# Replacements in a nanobody against a DUF2384 domain-containing protein

Target, a DUF2384 domain-containing protein from a Solirubrobacterales bacterium: MTLTEVGQSETTFAGRLAAAALGSGVGLVDLERLLPVSERTLRRWLDGETNPRPRDRERALEVIVVLEELARVFKPEGAAIWLFAPNPAFDFAKPADLLTEGRYLEVIGAIEAMGEGVFV

Starting nanobody (both chains numbered sequentially): QVQLVESGGGPVEAGGSLRLSCAASGRTSKIKNMAWFRQAPGKEREFLSVLILSVNIASIADSVKGRFTMSRDPAKITVYLQMNGLKPEDTAVYYCAARSEFILSLTIRESDFDDWGQGTQVTVSS

Modelled complex:
Amino acid sequence: MTLTEVGQSETTFAGRLAAAALGSGVGLVDLERLLPVSERTLRRWLDGETNPRPRDRERALEVIVVLEELARVFKPEGAAIWLFAPNPAFDFAKPADLLTEGRYLEVIGAIEAMGEGVFV
Amino acid sequence: QVQLVESGGGPVEAGGSLRLSCAASGRTSKIKNMAWFRQAPGKEREFLSVLILSVNIASIADSVKGRFTMSRDPAKITVYLQMNGLKPEDTAVYYCAARSEFILSLTIRESDFDDWGQGTQVTVSS
Repeated sequence: MTLTEVGQSETTFAGRLAAAALGSGVGLVDLERLLPVSERTLRRWLDGETNPRPRDRERALEVIVVLEELARVFKPEGAAIWLFAPNPAFDFAKPADLLTEGRYLEVIGAIEAMGEGVFV
Repeated sequence: QVQLVESGGGPVEAGGSLRLSCAASGRTSKIKNMAWFRQAPGKEREFLSVLILSVNIASIADSVKGRFTMSRDPAKITVYLQMNGLKPEDTAVYYCAARSEFILSLTIRESDFDDWGQGTQVTVSS
């Protein structure tokens, strides 16, 4: 699956969130599991009806970067599996659980290591 | 509640180009996604492209990447499929579809869409 722009730039928060989700194969259900917001709130962000509050925006941007990095390493079907499966690198915690705990840098570091072929 | 009308199909020589249009009417304010599918004789419908209207981002199937491009009219709910480098195997009926909920999914299926156009025939000759 390949993303393309069809009009005005997707540089908006909503556009970046949608592109990251589509590029990594993550759906609304998965986003709700990664972010401390309801599905209704996510739909309103994607519709452009509301912008996230500063804290929600910061968490969402962290998730967006993770999804963008996963799309570089995994085919879309693999990113969600990796995010929601227990991982030995995290003492068998799920990467998604680390993200909800605010441990974004640990998750990014692991993804980057996989992209460089480093075995840990 | 939503009517979709495809146009722009027809015969074309291999290597040629066509631009399909799909105009939506009715309760169009609720449409979140629009998509293109095609169905060749004796085959199941094949997903080609889906557009998220609120953010103007399309996903295109790998089988037509680089040849087909989805776009839209900024003023109304009309989507286009630009088809370049057409091959005889692109011969099919091309369908437009619409959905009132977002699709952020790995798999895009025919059953994900509620509203369909009647289709427009594209025939690519050698």

All structures were predicted, and binding outcomes were computed from them rather than measured.

## Leu51Phe and Ala58Pro

These replacements yielded a binder predicted to grip the target far less firmly than the starting template. Binder Leu51 had rested against target Val6, and Ala58 had shared a backbone hydrogen bond with target Thr4. No reliable pose emerged, but proline, lacking an amide hydrogen, may have disrupted this backbone pairing.

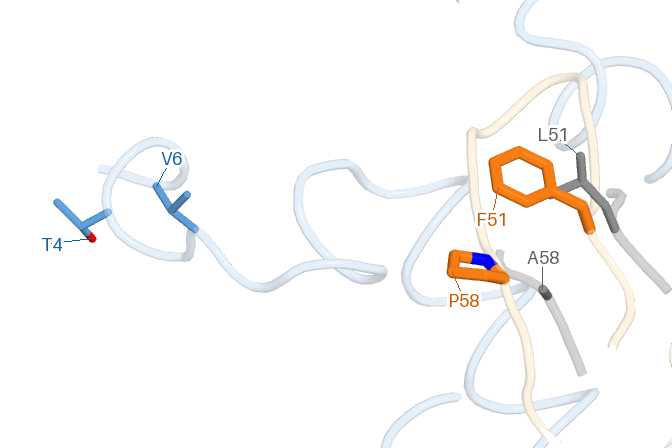
Ala58Pro and Leu51Phe near target Thr4 and Val6, with old side chains gray, new ones orange and target residues blue. Here and below, any dashes link polar atoms that lie close in one sampled model; the description keeps to bonds found in a majority of the models.

## Val55Met, Ser59Val and Leu106Lys

This mutant was predicted to bind far worse and could not be placed confidently. In CDR2, Val55 had contacted target Ala14 and Gly15, and Ser59 target Met1; CDR3 Leu106 had met target Gly25, Pro76 and Glu77. Methionine's length or lysine's charge may have spoiled the packing.

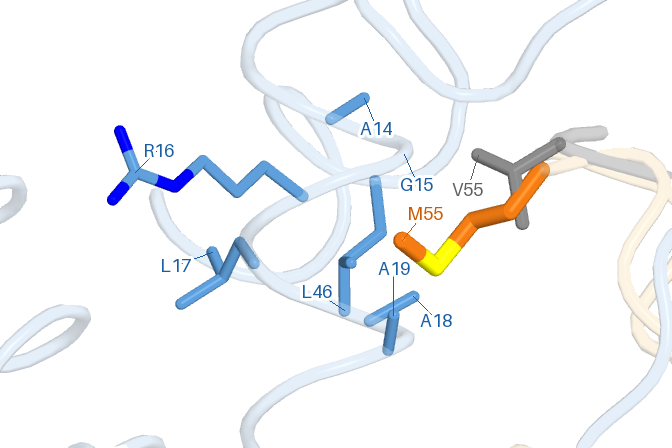
Val55Met overlaid on the template pose, near target Ala14 and Gly15.

## Ile57Leu and Leu106Ile

With these replacements, the computed verdict was improvement, and the mutant became the template. Binder residue 57 shifted from target Gly15 and Ala19 to Ala18, Ala19 and Leu22, while binder Ile52 largely withdrew from Leu22. Binder residue 106 kept its partners. Leucine may have fitted the nonpolar helix face better, although neither replacement was tested alone.

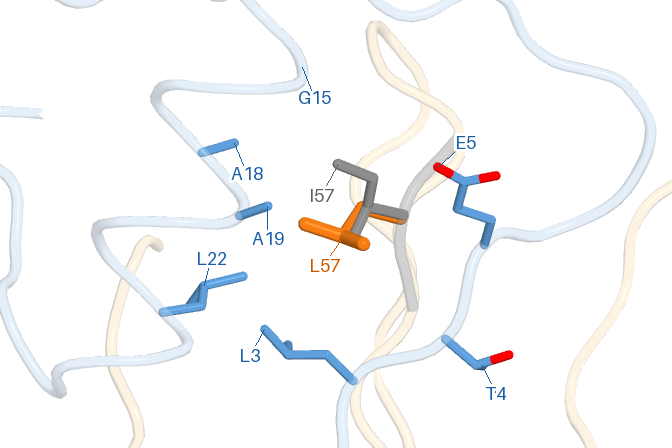
Ile57Leu near target Gly15, Ala18, Ala19 and Leu22.

## Ile52Ser, Ser100Arg and Ile106Leu

This variant of the template was a far weaker predicted binder, with no dependable pose. Binder Ile52 had only grazed target Leu22, and Ser100 had lacked a steady partner. Since leucine had already been accommodated at binder position 106, the other two replacements were likelier causes, though their contacts offered little explanation.

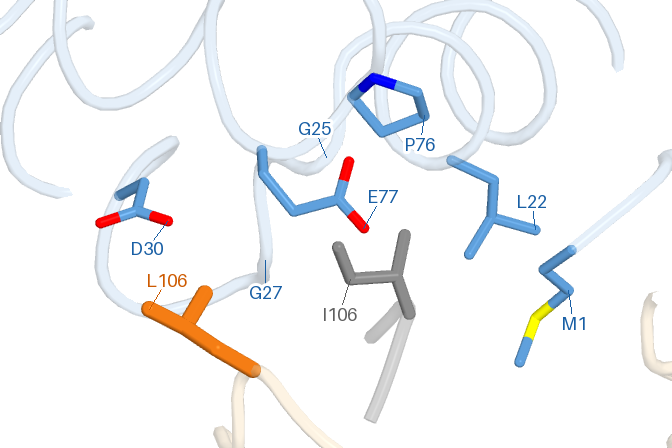
Ile106Leu overlaid on the template pose, near target Gly25, Pro76 and Glu77.

## Lys30Ser, Asn33Glu and Ala58Val

These replacements gave a modelled grip about as firm as the template's and were not retained. Neither CDR1 position, 30 or 33, engaged the target steadily before or after. Binder residue 58 lost its bond to target Thr4, and packing against target Val6 and Leu22 diminished. Gains may have compensated, including a salt bridge from binder Glu101 to target Arg43 and a backbone hydrogen bond from binder Ile103 to target Leu28.

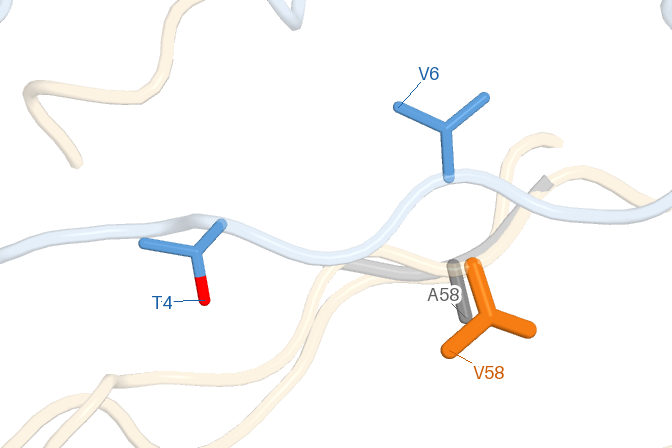
Ala58Val near target Thr4 and Val6.

## Ala58Val, Phe102Ile and Asp112Glu

This mutant was predicted to bind better and became the template. Here binder Val58 kept the bond to target Thr4 and added packing against Val6, which binder Leu51 relinquished. CDR3 Phe102 had leaned on target Arg43 and Leu46; Ile102 hydrogen-bonded through its backbone to Arg43 and contacted Leu46 and Asp47. Binder residue 112 had no steady contact, suggesting that the gain arose at 58 or 102.

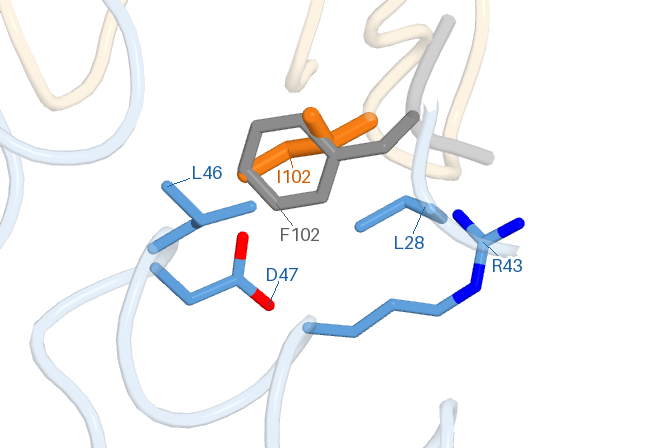
Phe102Ile near target Arg43, Leu46 and Asp47.

## Leu57Gly, Ser59Lys and Leu104Tyr

The computed verdict on these replacements was severe impairment, without a credible pose. Binder Leu57 had covered target Glu5, Ala18 and Ala19, Ser59 had met target Met1, and Leu104 had nestled among target Ala18, Ala21, Leu22 and Leu28. Glycine probably sacrificed packing, while tyrosine may have overfilled that hydrophobic patch.

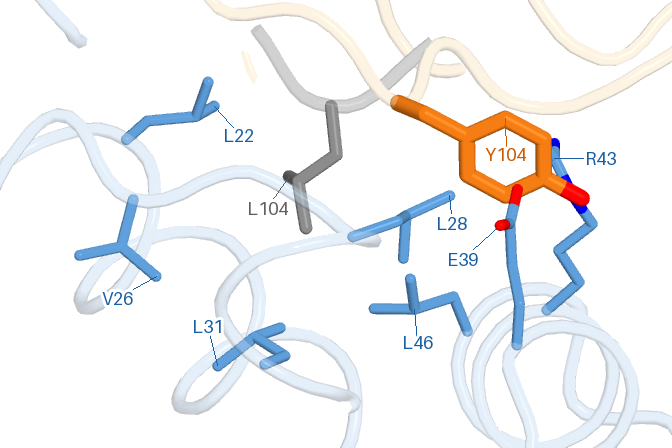
Leu104Tyr overlaid on the template pose, near target Leu22, Leu28 and Leu46.

## Leu57Thr, Ile102Ser and Leu104Arg

This variant was a far weaker binder in the prediction, and its placement was uncertain. Three aliphatic binder side chains lying against the target's helices became polar or charged. Arginine seemed particularly ill suited to the surface around target Leu22 and Leu28.

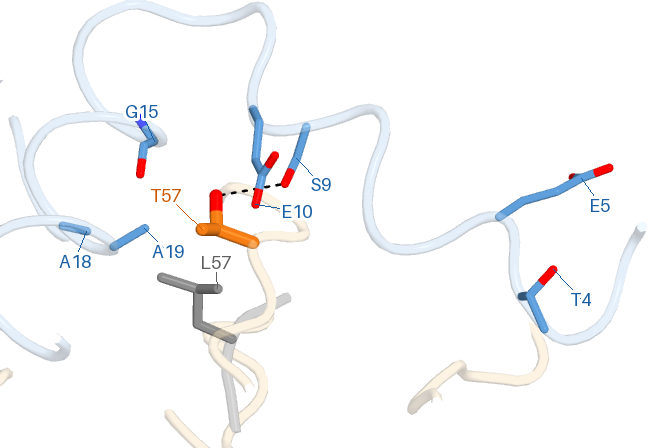
Leu57Thr near target Glu5, Ala18 and Ala19.

## Ser54Tyr, Leu104Lys and Ser105Asp

These replacements yielded a much looser predicted grip and no trustworthy pose. Binder Ser54 had hydrogen-bonded to the backbone of target Leu46, while Ser105 had only brushed target Met1 and Leu22. Tyrosine may have been too bulky to preserve that bond, and the new charges probably suited the nonpolar surface poorly.

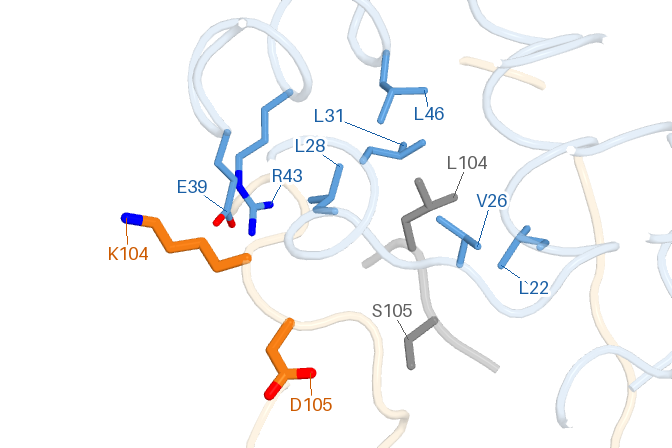
Leu104Lys and Ser105Asp overlaid on the template pose, near target Leu22 and Leu28.

## Asn33Glu, Glu101Arg and Glu110Pro

This mutant was computed to bind better and was carried forward as the template. CDR3 Glu101 had scarcely reached target Arg43, whereas Arg101 packed against it despite their like charges, and binder Arg99 no longer lay near it. Binder positions 33 and 110 remained without steady contacts. Arginines can stack, but the contacts did not clearly explain the gain.

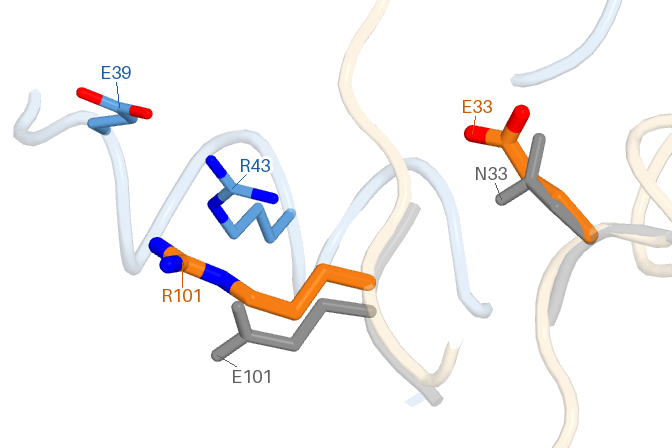
Glu101Arg and Asn33Glu with target Glu39 and Arg43.

## Leu57Asn, Ile106Ser and Ile108Leu

With these replacements, predicted binding was greatly impaired. Binder Asn57 still met target Ala18 and Ala19, but its neighbors Asn56 and Val58 lost their backbone bonds to target Val6 and Thr4. Binder Ser106 only skimmed target Gly25 and Pro76, and residue 108 lost its faint contact with target Met1. Reduced hydrophobic packing may have loosened the backbone pairing.

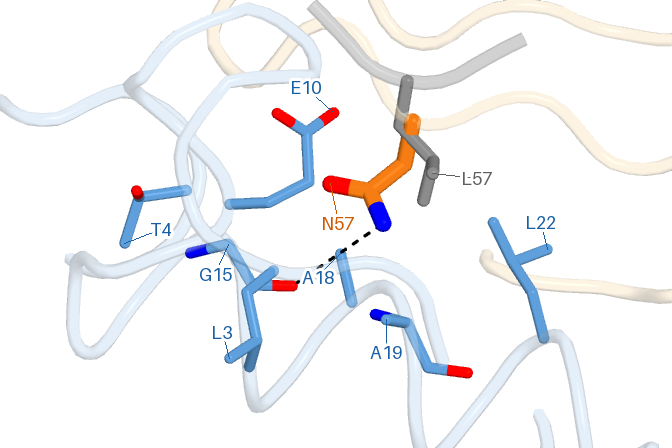
Leu57Asn near target Thr4, Ala18 and Ala19.

## Ser59Glu, Arg101Lys and Ile106Asn

Relative to the template, this was a far weaker modelled binder. Binder residue 59 moved from target Met1 to Leu22, while Lys101 kept arginine's contact with target Arg43. Binder Asn106 traded packing against target Gly25 and Pro76 for a hydrogen bond to the Gly25 backbone. That trade, or glutamate's charge beside a leucine, plausibly caused the loss.

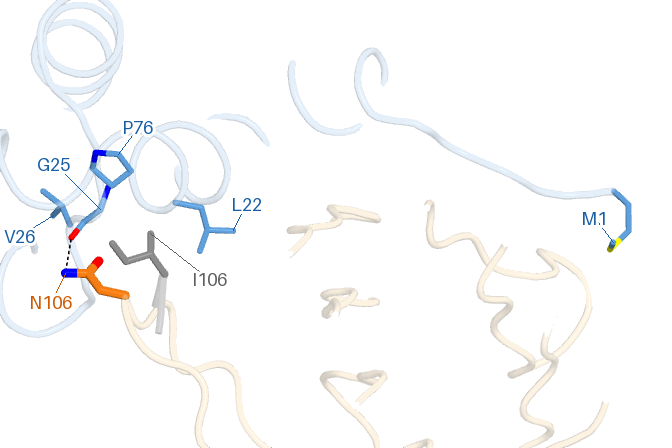
Ile106Asn near target Gly25 and Pro76.

## Ser54Tyr, Asn56Met and Ile102Trp

These replacements produced a binder expected to hold the target far less firmly, with no settled pose. Binder Ser54 and Ile102 had both adjoined target Leu46 and Asp47, where two large aromatics may have lacked room. Binder Asn56 had paired with target Val6 through its backbone, leaving methionine's effect unclear.

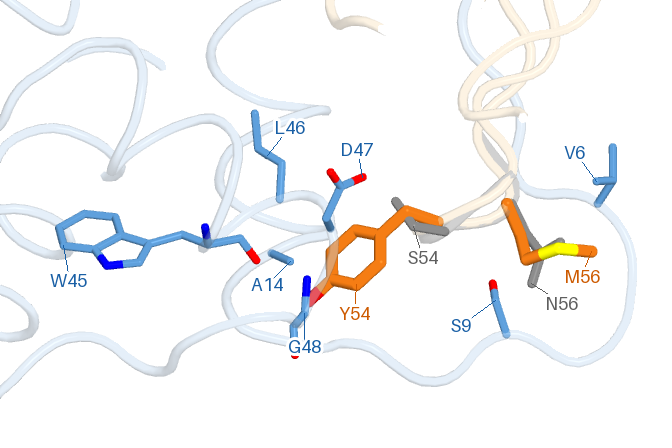
Asn56Met and Ser54Tyr overlaid on the template pose, near target Val6, Leu46 and Asp47.

## Ser59Gly, Arg101Tyr and Leu104Ile

This mutant was predicted to bind worse. Binder Gly59 and Tyr101 retained only glancing contact with target Met1 and Arg43, respectively. Binder Ile104 kept leucine's partners and added target Ala21 and Gly27, while binder Ile108 settled against target Met1. The losses at 59 and 101 therefore seemed the likelier explanation.

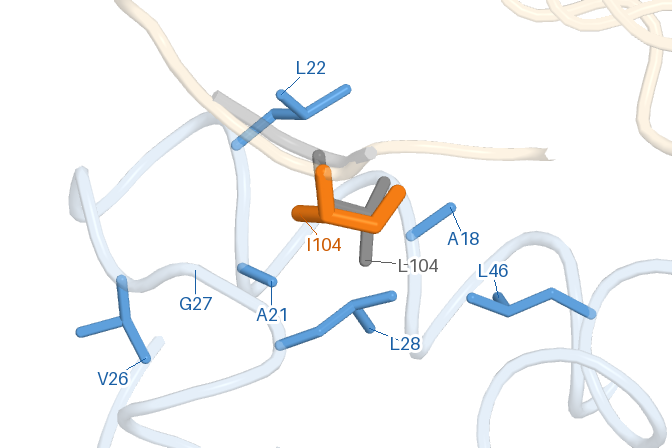
Leu104Ile near target Ala18, Leu22, Leu28 and Leu46.

## Asn56Leu, Leu57Phe and Ile102Glu

Once these replacements were introduced, the computed verdict was severe impairment, and no convincing pose remained. Binder Asn56 had lain against target Val6, and Leu57 against target Ala18 and Ala19. Phenylalanine may have crowded that helix, and binder Glu102 may have been repelled by target Asp47.

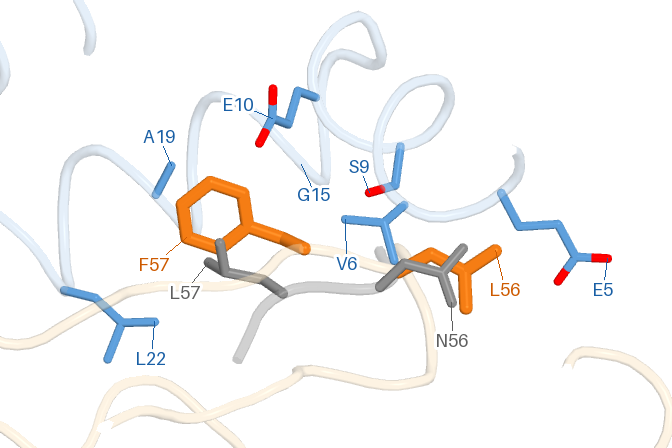
Leu57Phe and Asn56Leu near target Val6, Gly15 and Ala19.

## Lys32Asn, Ser59Asp and Leu104Gln

This variant was a much weaker predicted binder and could not be positioned reliably. CDR1 Lys32 had formed a salt bridge with target Asp47, which neutral asparagine could not reproduce. Aspartate beside target Met1 and glutamine among target Leu22, Leu28 and Leu46 may also have been costly to bury.

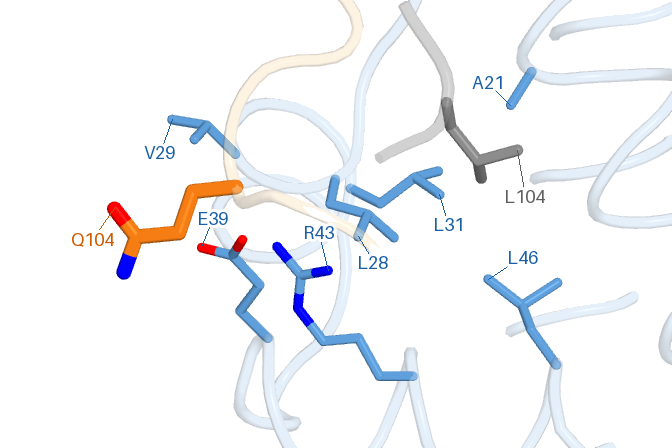
Leu104Gln overlaid on the template pose, near target Ala21, Leu28 and Leu46.

## Val55Tyr, Ser59Val and Ile102Gln

These replacements left a far weaker modelled grip and an unresolved pose. Binder Val55 had fitted against target Ala14 and Gly15, where tyrosine, like methionine earlier, may have been too large. Glutamine may have packed less well against target Leu46, and the effect of valine near target Met1 could not be separated.

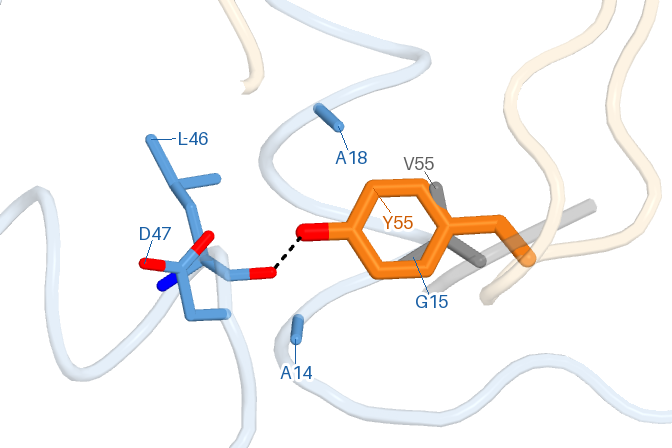
Val55Tyr near target Ala14, Gly15 and Ala18.

## Val58Phe and Ile108Lys

This mutant was computed to bind far worse. Binder Phe58 lost the bond to target Thr4 and merely grazed Val6, while Lys108 found no steady partner. Backbone bonds from binder Asn56 and Ile60 to target Val6 and Thr2 also disappeared, suggesting that the ring pried the paired strands apart.

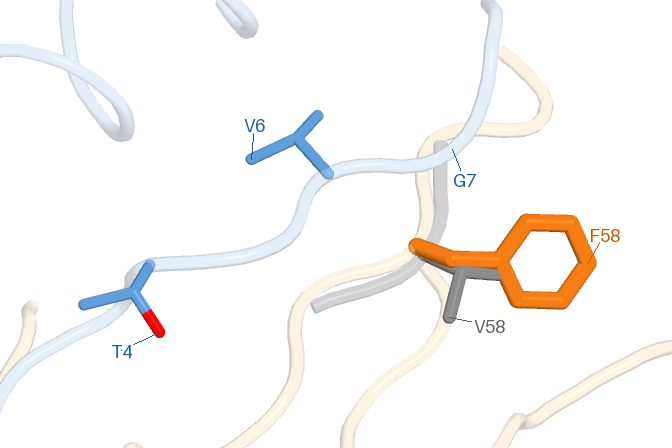
Val58Phe near target Thr4, Val6 and Gly7.

## The resulting design

The best design, predicted to bind far better than the start, carried Asn33Glu, Ile57Leu, Ala58Val, Glu101Arg, Phe102Ile, Leu106Ile, Glu110Pro and Asp112Glu. Its interface was modelled with moderate confidence.

Final sequence: QVQLVESGGGPVEAGGSLRLSCAASGRTSKIKEMAWFRQAPGKEREFLSVLILSVNLVSIADSVKGRFTMSRDPAKITVYLQMNGLKPEDTAVYYCAARSRIILSITIRPSEFDDWGQGTQVTVSS

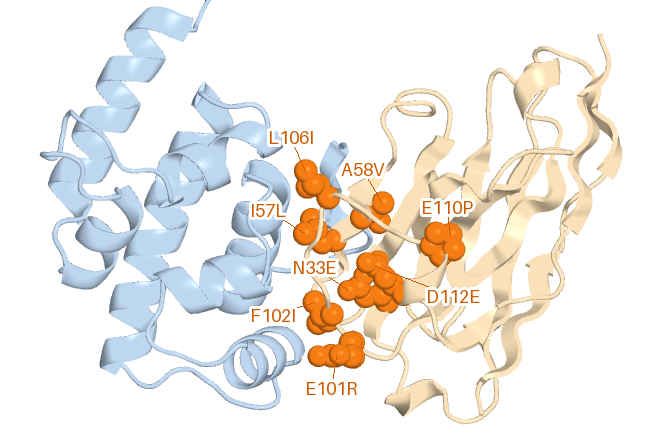
The final complex, with the target pale blue, the binder pale orange and side chains differing from the start as orange spheres.

The predictions favored backbone pairing of binder residues 56, 58 and 60 with target Val6, Thr4 and Thr2, with a compact side chain such as valine at 58. They also favored aliphatic binder residues: Val55 and Leu57 along the target helix bearing Ala14 to Ala19, Ile102 against target Leu46, Leu104 in the target's leucine patch, and Ile106 at target Gly25 and Pro76. Binder Lys32 and Ser54 beside target Asp47, Ser59 at target Met1, and Arg101 at target Arg43 supplied polar side chains around this core.

Although replacements were always tested in groups, the predictions argued against proline or phenylalanine at binder position 58, bulkier residues at 54 and 55, and polar or charged side chains at 57, 102, 104 and 106.